Mutations in an antibody Fv modelled against a Streptomyces CdiI domain protein

A surface that mixes exposed aromatic rings with arginines and acids poses a double problem: a binder must cover the nonpolar patches while leaving nearby charges paired or solvated. The site considered here is such a surface, formed mostly by helices of a CdiI immunity protein domain-containing protein from Streptomyces. All structures and binding outcomes below are computed predictions of the interface, with no experiment behind them.

Target sequence: MAVPHEDLVQMITDILSPKAAVRDRAADTTTDLTSSYSEEDVRVLVRALAAAAALESNQSALEAQLHAISEIDVTGLAHPDDFYYLRQINRETLPEQLEEYLRDLFEE

Starting Fv: VH: QVQLVQSGAEVKKPGASVKVSCKASGYTFTDYIMNWVRQAPGQGLEWMGEIGPGMGEAYYDEKFQGRVTMTRDTSISTAYMELSRLRSDDTAVYYCARGKTTLWDALLYWGQGTTVTVSS VL: DIQMTQSPSFLSASVGDRVTITCRASQSISSYLAWYQQKPEKAPKRLIYKASSLESGVPSRFSGSGSGTEFTLTISSLQPEDFATYYCQQYFNLPETFGQGTKLEIK

The predicted pose of the binder on its target:
Amino acid sequence: MAVPHEDLVQMITDILSPKAAVRDRAADTTTDLTSSYSEEDVRVLVRALAAAAALESNQSALEAQLHAISEIDVTGLAHPDDFYYLRQINRETLPEQLEEYLRDLFEE
Amino acid sequence: QVQLVQSGAEVKKPGASVKVSCKASGYTFTDYIMNWVRQAPGQGLEWMGEIGPGMGEAYYDEKFQGRVTMTRDTSISTAYMELSRLRSDDTAVYYCARGKTTLWDALLYWGQGTTVTVSS
Amino acid sequence: DIQMTQSPSFLSASVGDRVTITCRASQSISSYLAWYQQKPEKAPKRLIYKASSLESGVPSRFSGSGSGTEFTLTISSLQPEDFATYYCQQYFNLPETFGQGTKLEIK
């Protein structure tokens, strides 16, 4: 496992924190070591980020979560089901910059 | 070549349940959303819900919440839609359908439809 | 939920006519709209996706336009095989929803 299990658990805990500032920083932190993730690490992190994004009301945290998903997706190790919760985001209310993340992930 | 082949017609009494199957071929079954759409005689299309890729998380239209269950068996590439506590107004043709891309797509590939008749 | 309203519900036309069917969304769906053709006893056939993109194998007399809340399907010169029921569908947000349909019949 490329990331120690204890560290992965802490990352997921912070991604799903009740505090927006913690969710925001946790999402940013996931992008620091993308080349070190195993397939299992990628899948768990993308699922956690997608779940957090689906319920997110803070725009800064939401941007950080979508950005992190996009960066981690460059690994090619995520599976389609890891992104499924993103379908629950209401795209009408999304600022254009955030909507663009979803277009880039799923169109073409 | 993508194919969706559904189970045969069903005749049910009110209060019963029906489980319609949709066997998929020609693609990586676990990568795509499977949708269920129904059409009552002489009526329009009604989206019922979907089962997502991978682990099979489902999302149901509110009007079917509590009566519908969508599942899949990945070992035989088959999706299922079960509707319980049937009423006469559940008489319809039930379709499974899939988009062209993995997520966020309209429905391109359709099963042939399964007629479910609910009568006393 | 996003409601899709088609008009007209019923349309009578002659071969060679230009026909237009409209679809209105209760809130913006950007361009995430599809058009389907359905003939009796058959599954729907996708004609248009992403509001204006023609599906492979669909005749060029079919076209789609619009974005946001207002969308149109146009058949530039109606052919005998075009008599069918037409549906729009939004796939922007869950739950996905269809318009009530437009039945196109021979005058």

Binder residues carry the prefix H: (heavy chain) or L: (light chain), target residues carry none, and numbering is sequential along each chain. At the start, CDR-H2 lies over Y84 and Y85, CDR-H3 reaches F83 and F106, and CDR-L3 runs from R87 to E92. Each step mutates the template, the best design so far, and is judged against it.

Step 1 is H:L103E, at a CDR-H3 leucine that rests against F83 and F106. Relative to the template, the prediction is worse. The glutamate cannot be placed reliably, so its contacts are unknown, but a carboxylate is plausibly a poor substitute for a hydrocarbon beside phenyl rings.

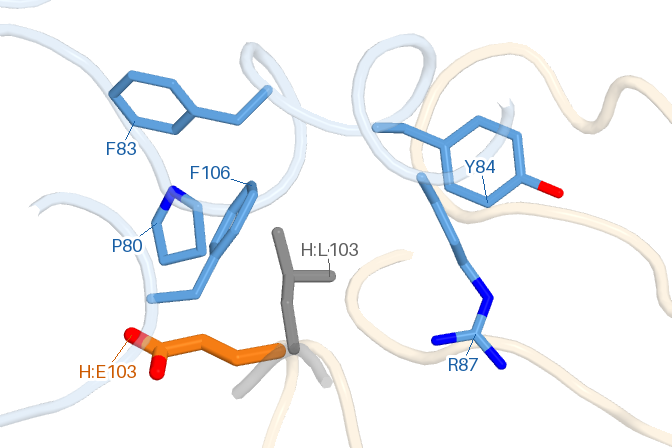
H:L103E near F83, R87 and F106, with the old side chain in gray, the new one in orange and target residues in blue. Each close-up shows one of several predicted models, with close polar atoms joined by dashes; some don't hold up in repeat predictions, and the text doesn't count them.

Step 2, L:F92L, replaces a CDR-L3 ring lying against R91 and E92. The mutation is predicted to leave the Fv binding far more tightly, and this design becomes the template. Leucine keeps both partners, while hydrogen bonds appear from L:N93 to E92 and from the H:L103 backbone to R87. The smaller side chain may let the surrounding residues settle closer to the target.

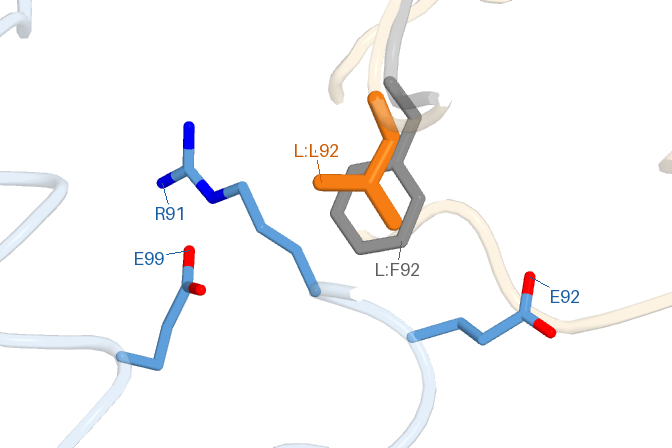
L:F92L with target residues R91, E92 and E99.

Step 3, L:Y32L, alters a CDR-L1 tyrosine that both leans on R91 and hydrogen bonds to it. Under this mutation, predicted affinity goes down. Leucine touches E107 instead of R91, and the H:L103 backbone bond to R87 disappears. The arginine seems to prefer a flat ring with a polar tip, which leucine cannot supply.

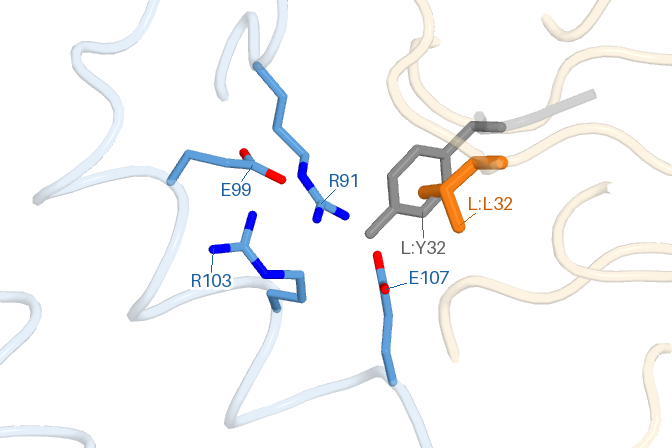
L:Y32L with target residues R91, E99, R103 and E107.

Step 4 is H:T101D, in CDR-H3, where threonine contacts the target's C-terminal E108. The mutant is computed to be worse than the template. Aspartate finds no lasting partner, and H:L103 trades its backbone bond to R87 for simple packing. Repulsion from the acidic E107 and E108 is a likely cause.

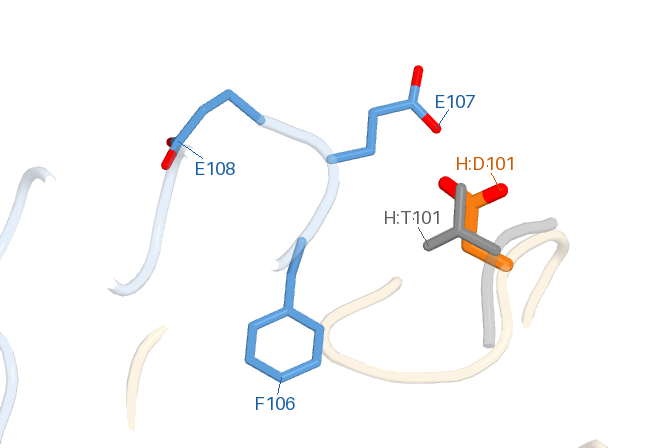
H:T101D beside F106, E107 and E108 of the target.

Step 5, H:D31P, changes a CDR-H1 aspartate that sits against P80. The Fv is expected to bind less tightly as a result. Proline makes no consistent contact with the target, perhaps because its ring restricts the backbone and holds this part of the loop away from P80.

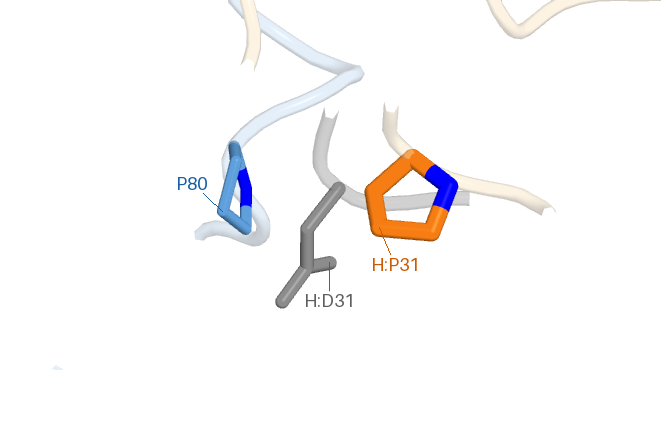
H:D31P beside P80 of the target.

Step 6 is L:N93Y. This CDR-L3 asparagine lies against N90 and hydrogen bonds to N90, E92 and the R91 backbone. With tyrosine here, modelled affinity drops steeply. No dependable pose emerges, so it is only a conjecture that the large ring cannot fit against this target loop.

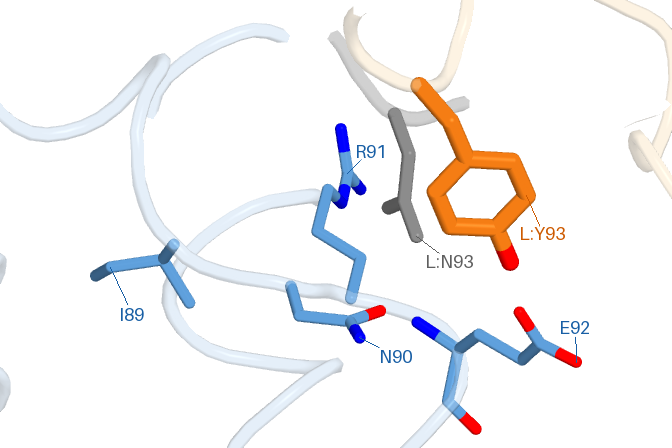
L:N93Y at the target segment from I89 to E92.

Step 7, H:W104I, replaces the CDR-H3 tryptophan nestled among L86, R87, R91 and F106. Against the template, the prediction is far worse. Isoleucine reaches only F106, H:D31 leaves P80, and the H:L103 backbone bond to R87 is lost. The broad indole probably spans nonpolar residues and arginine side chains in a way that a compact branched group cannot.

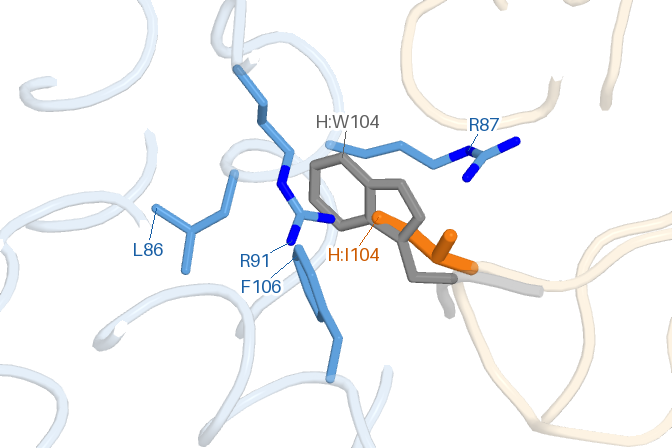
H:W104I among target residues L86, R87, R91 and F106.

Step 8, H:T101I, returns to the threonine touching E108. The model has this mutant binding less tightly. In a shifted pose, isoleucine meets P80 and D81 and L:L94 gains Q88, but the salt bridge from L:K50 to E107 and the H:L103 backbone bond both break. A purely nonpolar side chain appears ill suited to the target's charged tail.

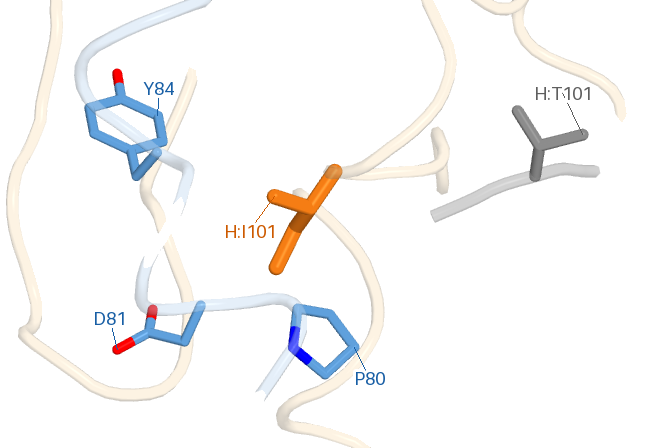
H:T101I near P80, D81 and Y84, with the old binder superimposed on the new pose.

Step 9 is L:S28K, at a CDR-L1 serine that only grazes E92. Predicted affinity holds about steady, and the template is retained. Lysine comes no nearer to engaging E92, and presumably remains in solvent, where its opposite charge counts for little.

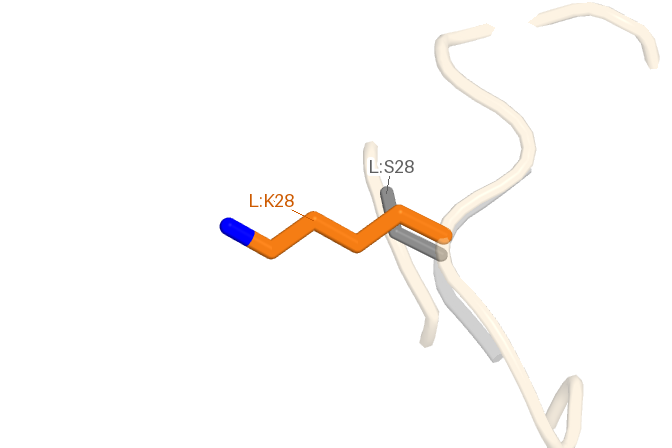
L:S28K, with no target residue near enough to be drawn.

Step 10, L:N93I, removes the amide that hydrogen bonds to N90, E92 and the R91 backbone. The computed result is far worse than the template. Isoleucine merely brushes N90 and E92, although L:S28 now rests on E92. This template seems to depend on the asparagine's polar contacts to hold CDR-L3 against the target loop.

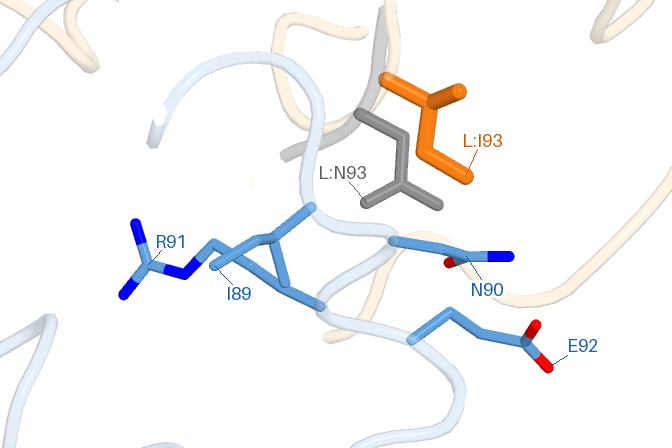
L:N93I with target residues I89, N90, R91 and E92.

Step 11, H:G52S, adds a side chain to a CDR-H2 glycine that scarcely reaches Y84. The mutation is predicted to tighten binding and is carried forward alongside L:F92L. Serine packs against Y84, probably filling a small gap beside the ring. The gain comes even though H:D31 approaches the like-charged D81 and the H:L103 backbone bond to R87 is lost, so that bond alone is unlikely to explain the earlier outcomes.

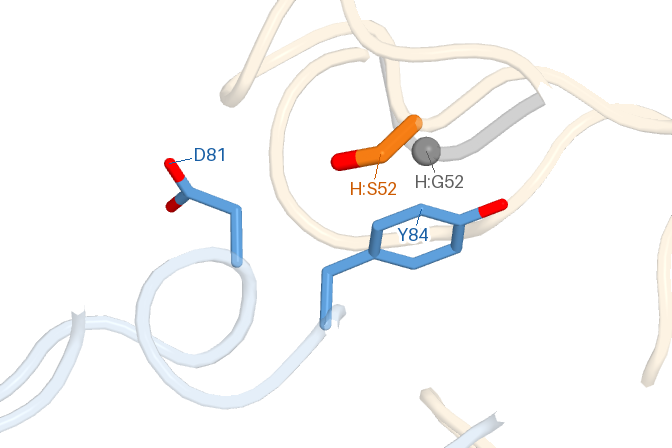
H:G52S beside D81 and Y84 of the target.

Step 12 is H:T101K, at the CDR-H3 threonine, now in only faint contact with E108. Under this mutation, predicted affinity goes up, and the lysine joins the template. It hydrogen bonds to the F106 backbone, while R87 gains bonds to the backbones of L:Y91 and L:L92 and loses its salt bridge with H:E50. Taken with the aspartate and isoleucine results, this suggests that a long, positive donor suits the helix end and its acidic tail.

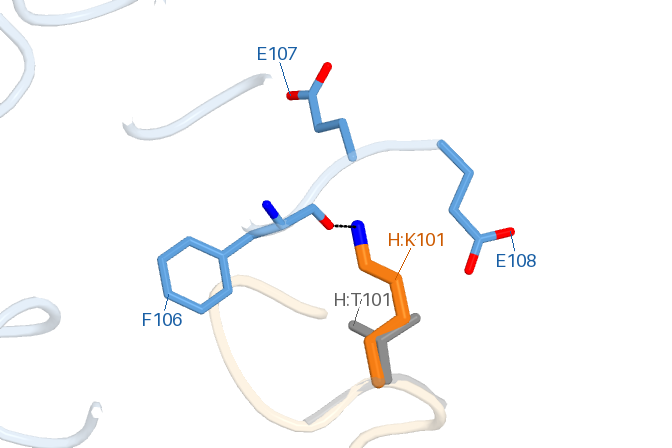
H:T101K beside F106, E107 and E108 of the target.

Step 13, H:M55Y, replaces a CDR-H2 methionine in contact with R47, D81 and Y85. The prediction is far worse than for the template. Tyrosine keeps these partners and adds Y84, and new hydrogen bonds link H:D31 to H79 and D81, and H:S52 to D81. However, Y84 loses its hydrogen bond with H:E50 and its packing with H:E57. The rigid ring may disturb an arrangement around Y84 that matters more than the added contacts.

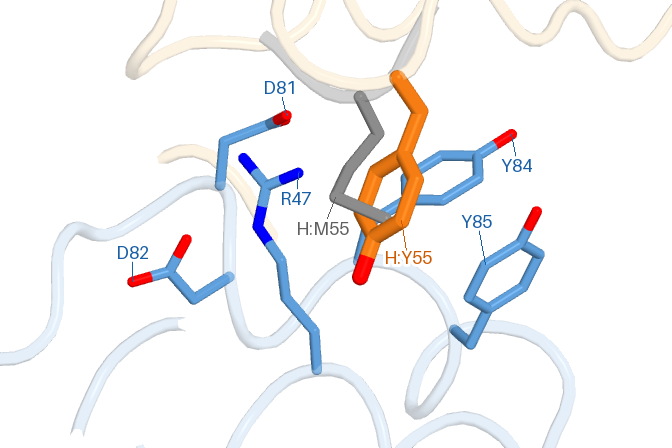
H:M55Y among target residues R47, D81, Y84 and Y85.

Step 14, L:S28R, revisits the CDR-L1 serine on the fringe of E92. The Fv is expected to bind about as tightly as before, and serine stays. Arginine, like lysine, only skims E92, which suggests that the position is too peripheral for a useful salt bridge.

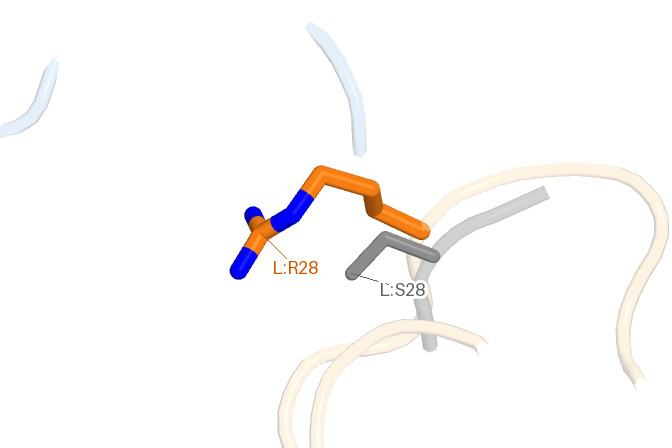
L:S28R, with no target residue within drawing range.

Step 15 is H:G54M, at a CDR-H2 glycine in marginal contact with D81. Computed affinity falls sharply. Methionine takes over the packing on D81 from H:M55, and H:S52 bonds to D81, but H:E50 again loses its hydrogen bond to Y84. As in step 13, extra bulk probably shifts the loop out of register with that tyrosine.

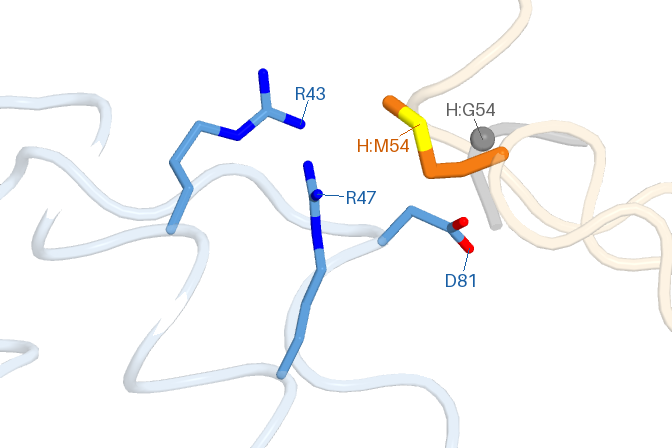
H:G54M with target residues R43, R47 and D81.

Step 16, L:L94V, shortens a CDR-L3 leucine lying across R87 and Q88. Mutant and template are predicted to be roughly equivalent, and leucine is kept. Valine touches only R87, which loses its bond to the L:L92 backbone but gains packing with H:I33 and H:E50 and recovers the H:E50 salt bridge. These changes may cancel.

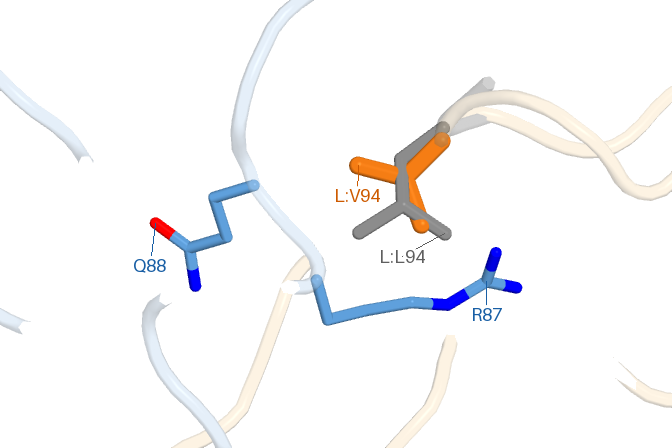
L:L94V beside R87 and Q88 of the target.

Step 17 applies L:N93I to the current template, where asparagine still contacts N90 and hydrogen bonds to E92 and the R91 backbone. The modelled Fv binds about as tightly, and the mutation is not adopted. Isoleucine now sits against N90, L:S28 replaces L:Q27 against E92, and H:M55 gains Y84. The contrast with step 10 suggests that H:G52S/H:T101K steadies the complex enough to make the asparagine's bonds dispensable, though the share of each mutation is unknown.

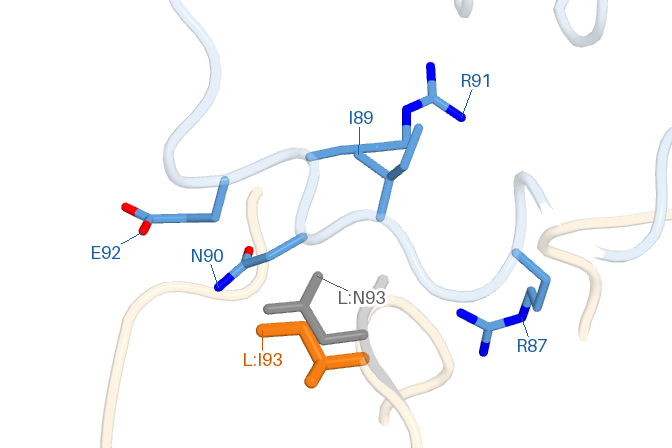
L:N93I with target residues R87, N90, R91 and E92.

Step 18 is L:L92V, at the CDR-L3 leucine that contacts R91 and E92 and bonds to R87 through its backbone. Predicted affinity is essentially unchanged, and the template stands. Valine retains only R91, and R87 gives up its bonds to this backbone and that of L:Y91 while regaining the H:E50 salt bridge. Either aliphatic residue seems to fit, perhaps because R87 has alternative partners.

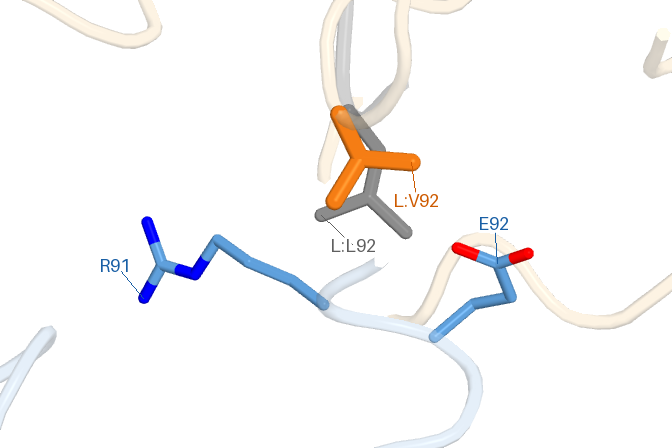
L:L92V beside R91 and E92 of the target.

The best design overall carries H:G52S/H:T101K/L:F92L. Its interface is modelled with confidence and is predicted to be far better than that of the starting Fv.

Final sequence: VH: QVQLVQSGAEVKKPGASVKVSCKASGYTFTDYIMNWVRQAPGQGLEWMGEISPGMGEAYYDEKFQGRVTMTRDTSISTAYMELSRLRSDDTAVYYCARGKKTLWDALLYWGQGTTVTVSS VL: DIQMTQSPSFLSASVGDRVTITCRASQSISSYLAWYQQKPEKAPKRLIYKASSLESGVPSRFSGSGSGTEFTLTISSLQPEDFATYYCQQYLNLPETFGQGTKLEIK

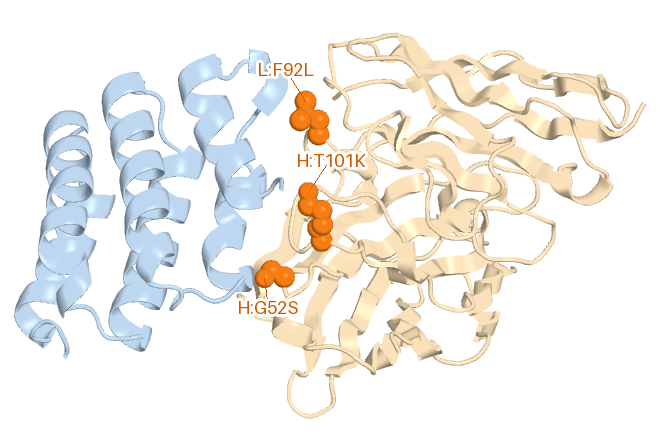
The whole final complex, with the target in pale blue, the binder in pale orange and side chains that differ from the start as orange spheres.

The predictions favor a nonpolar center in CDR-H3, with leucine at H:103 against F83 and F106 and tryptophan at H:104 stretching from L86 to R91 and F106. Beside it, they favor lysine at H:101 for the target's acidic C-terminal end, where L:K50 also pairs with E107. R91 is best served by tyrosine at L:32 and by leucine or valine in place of phenylalanine at L:92. Asparagine is the safest choice at L:93, since isoleucine is tolerated only in the later template. Around Y84, the preference is for a small serine at H:52, with the H:E50 hydrogen bond preserved.

The predictions disfavor an acid at H:103 or H:101, isoleucine at H:101 or H:104, proline at H:31, and added bulk at H:54, H:55 or L:93. Positive charge at the remote L:28 brings no predicted benefit, and extra contacts in CDR-H2 are best avoided when they come at the expense of the existing hold on Y84.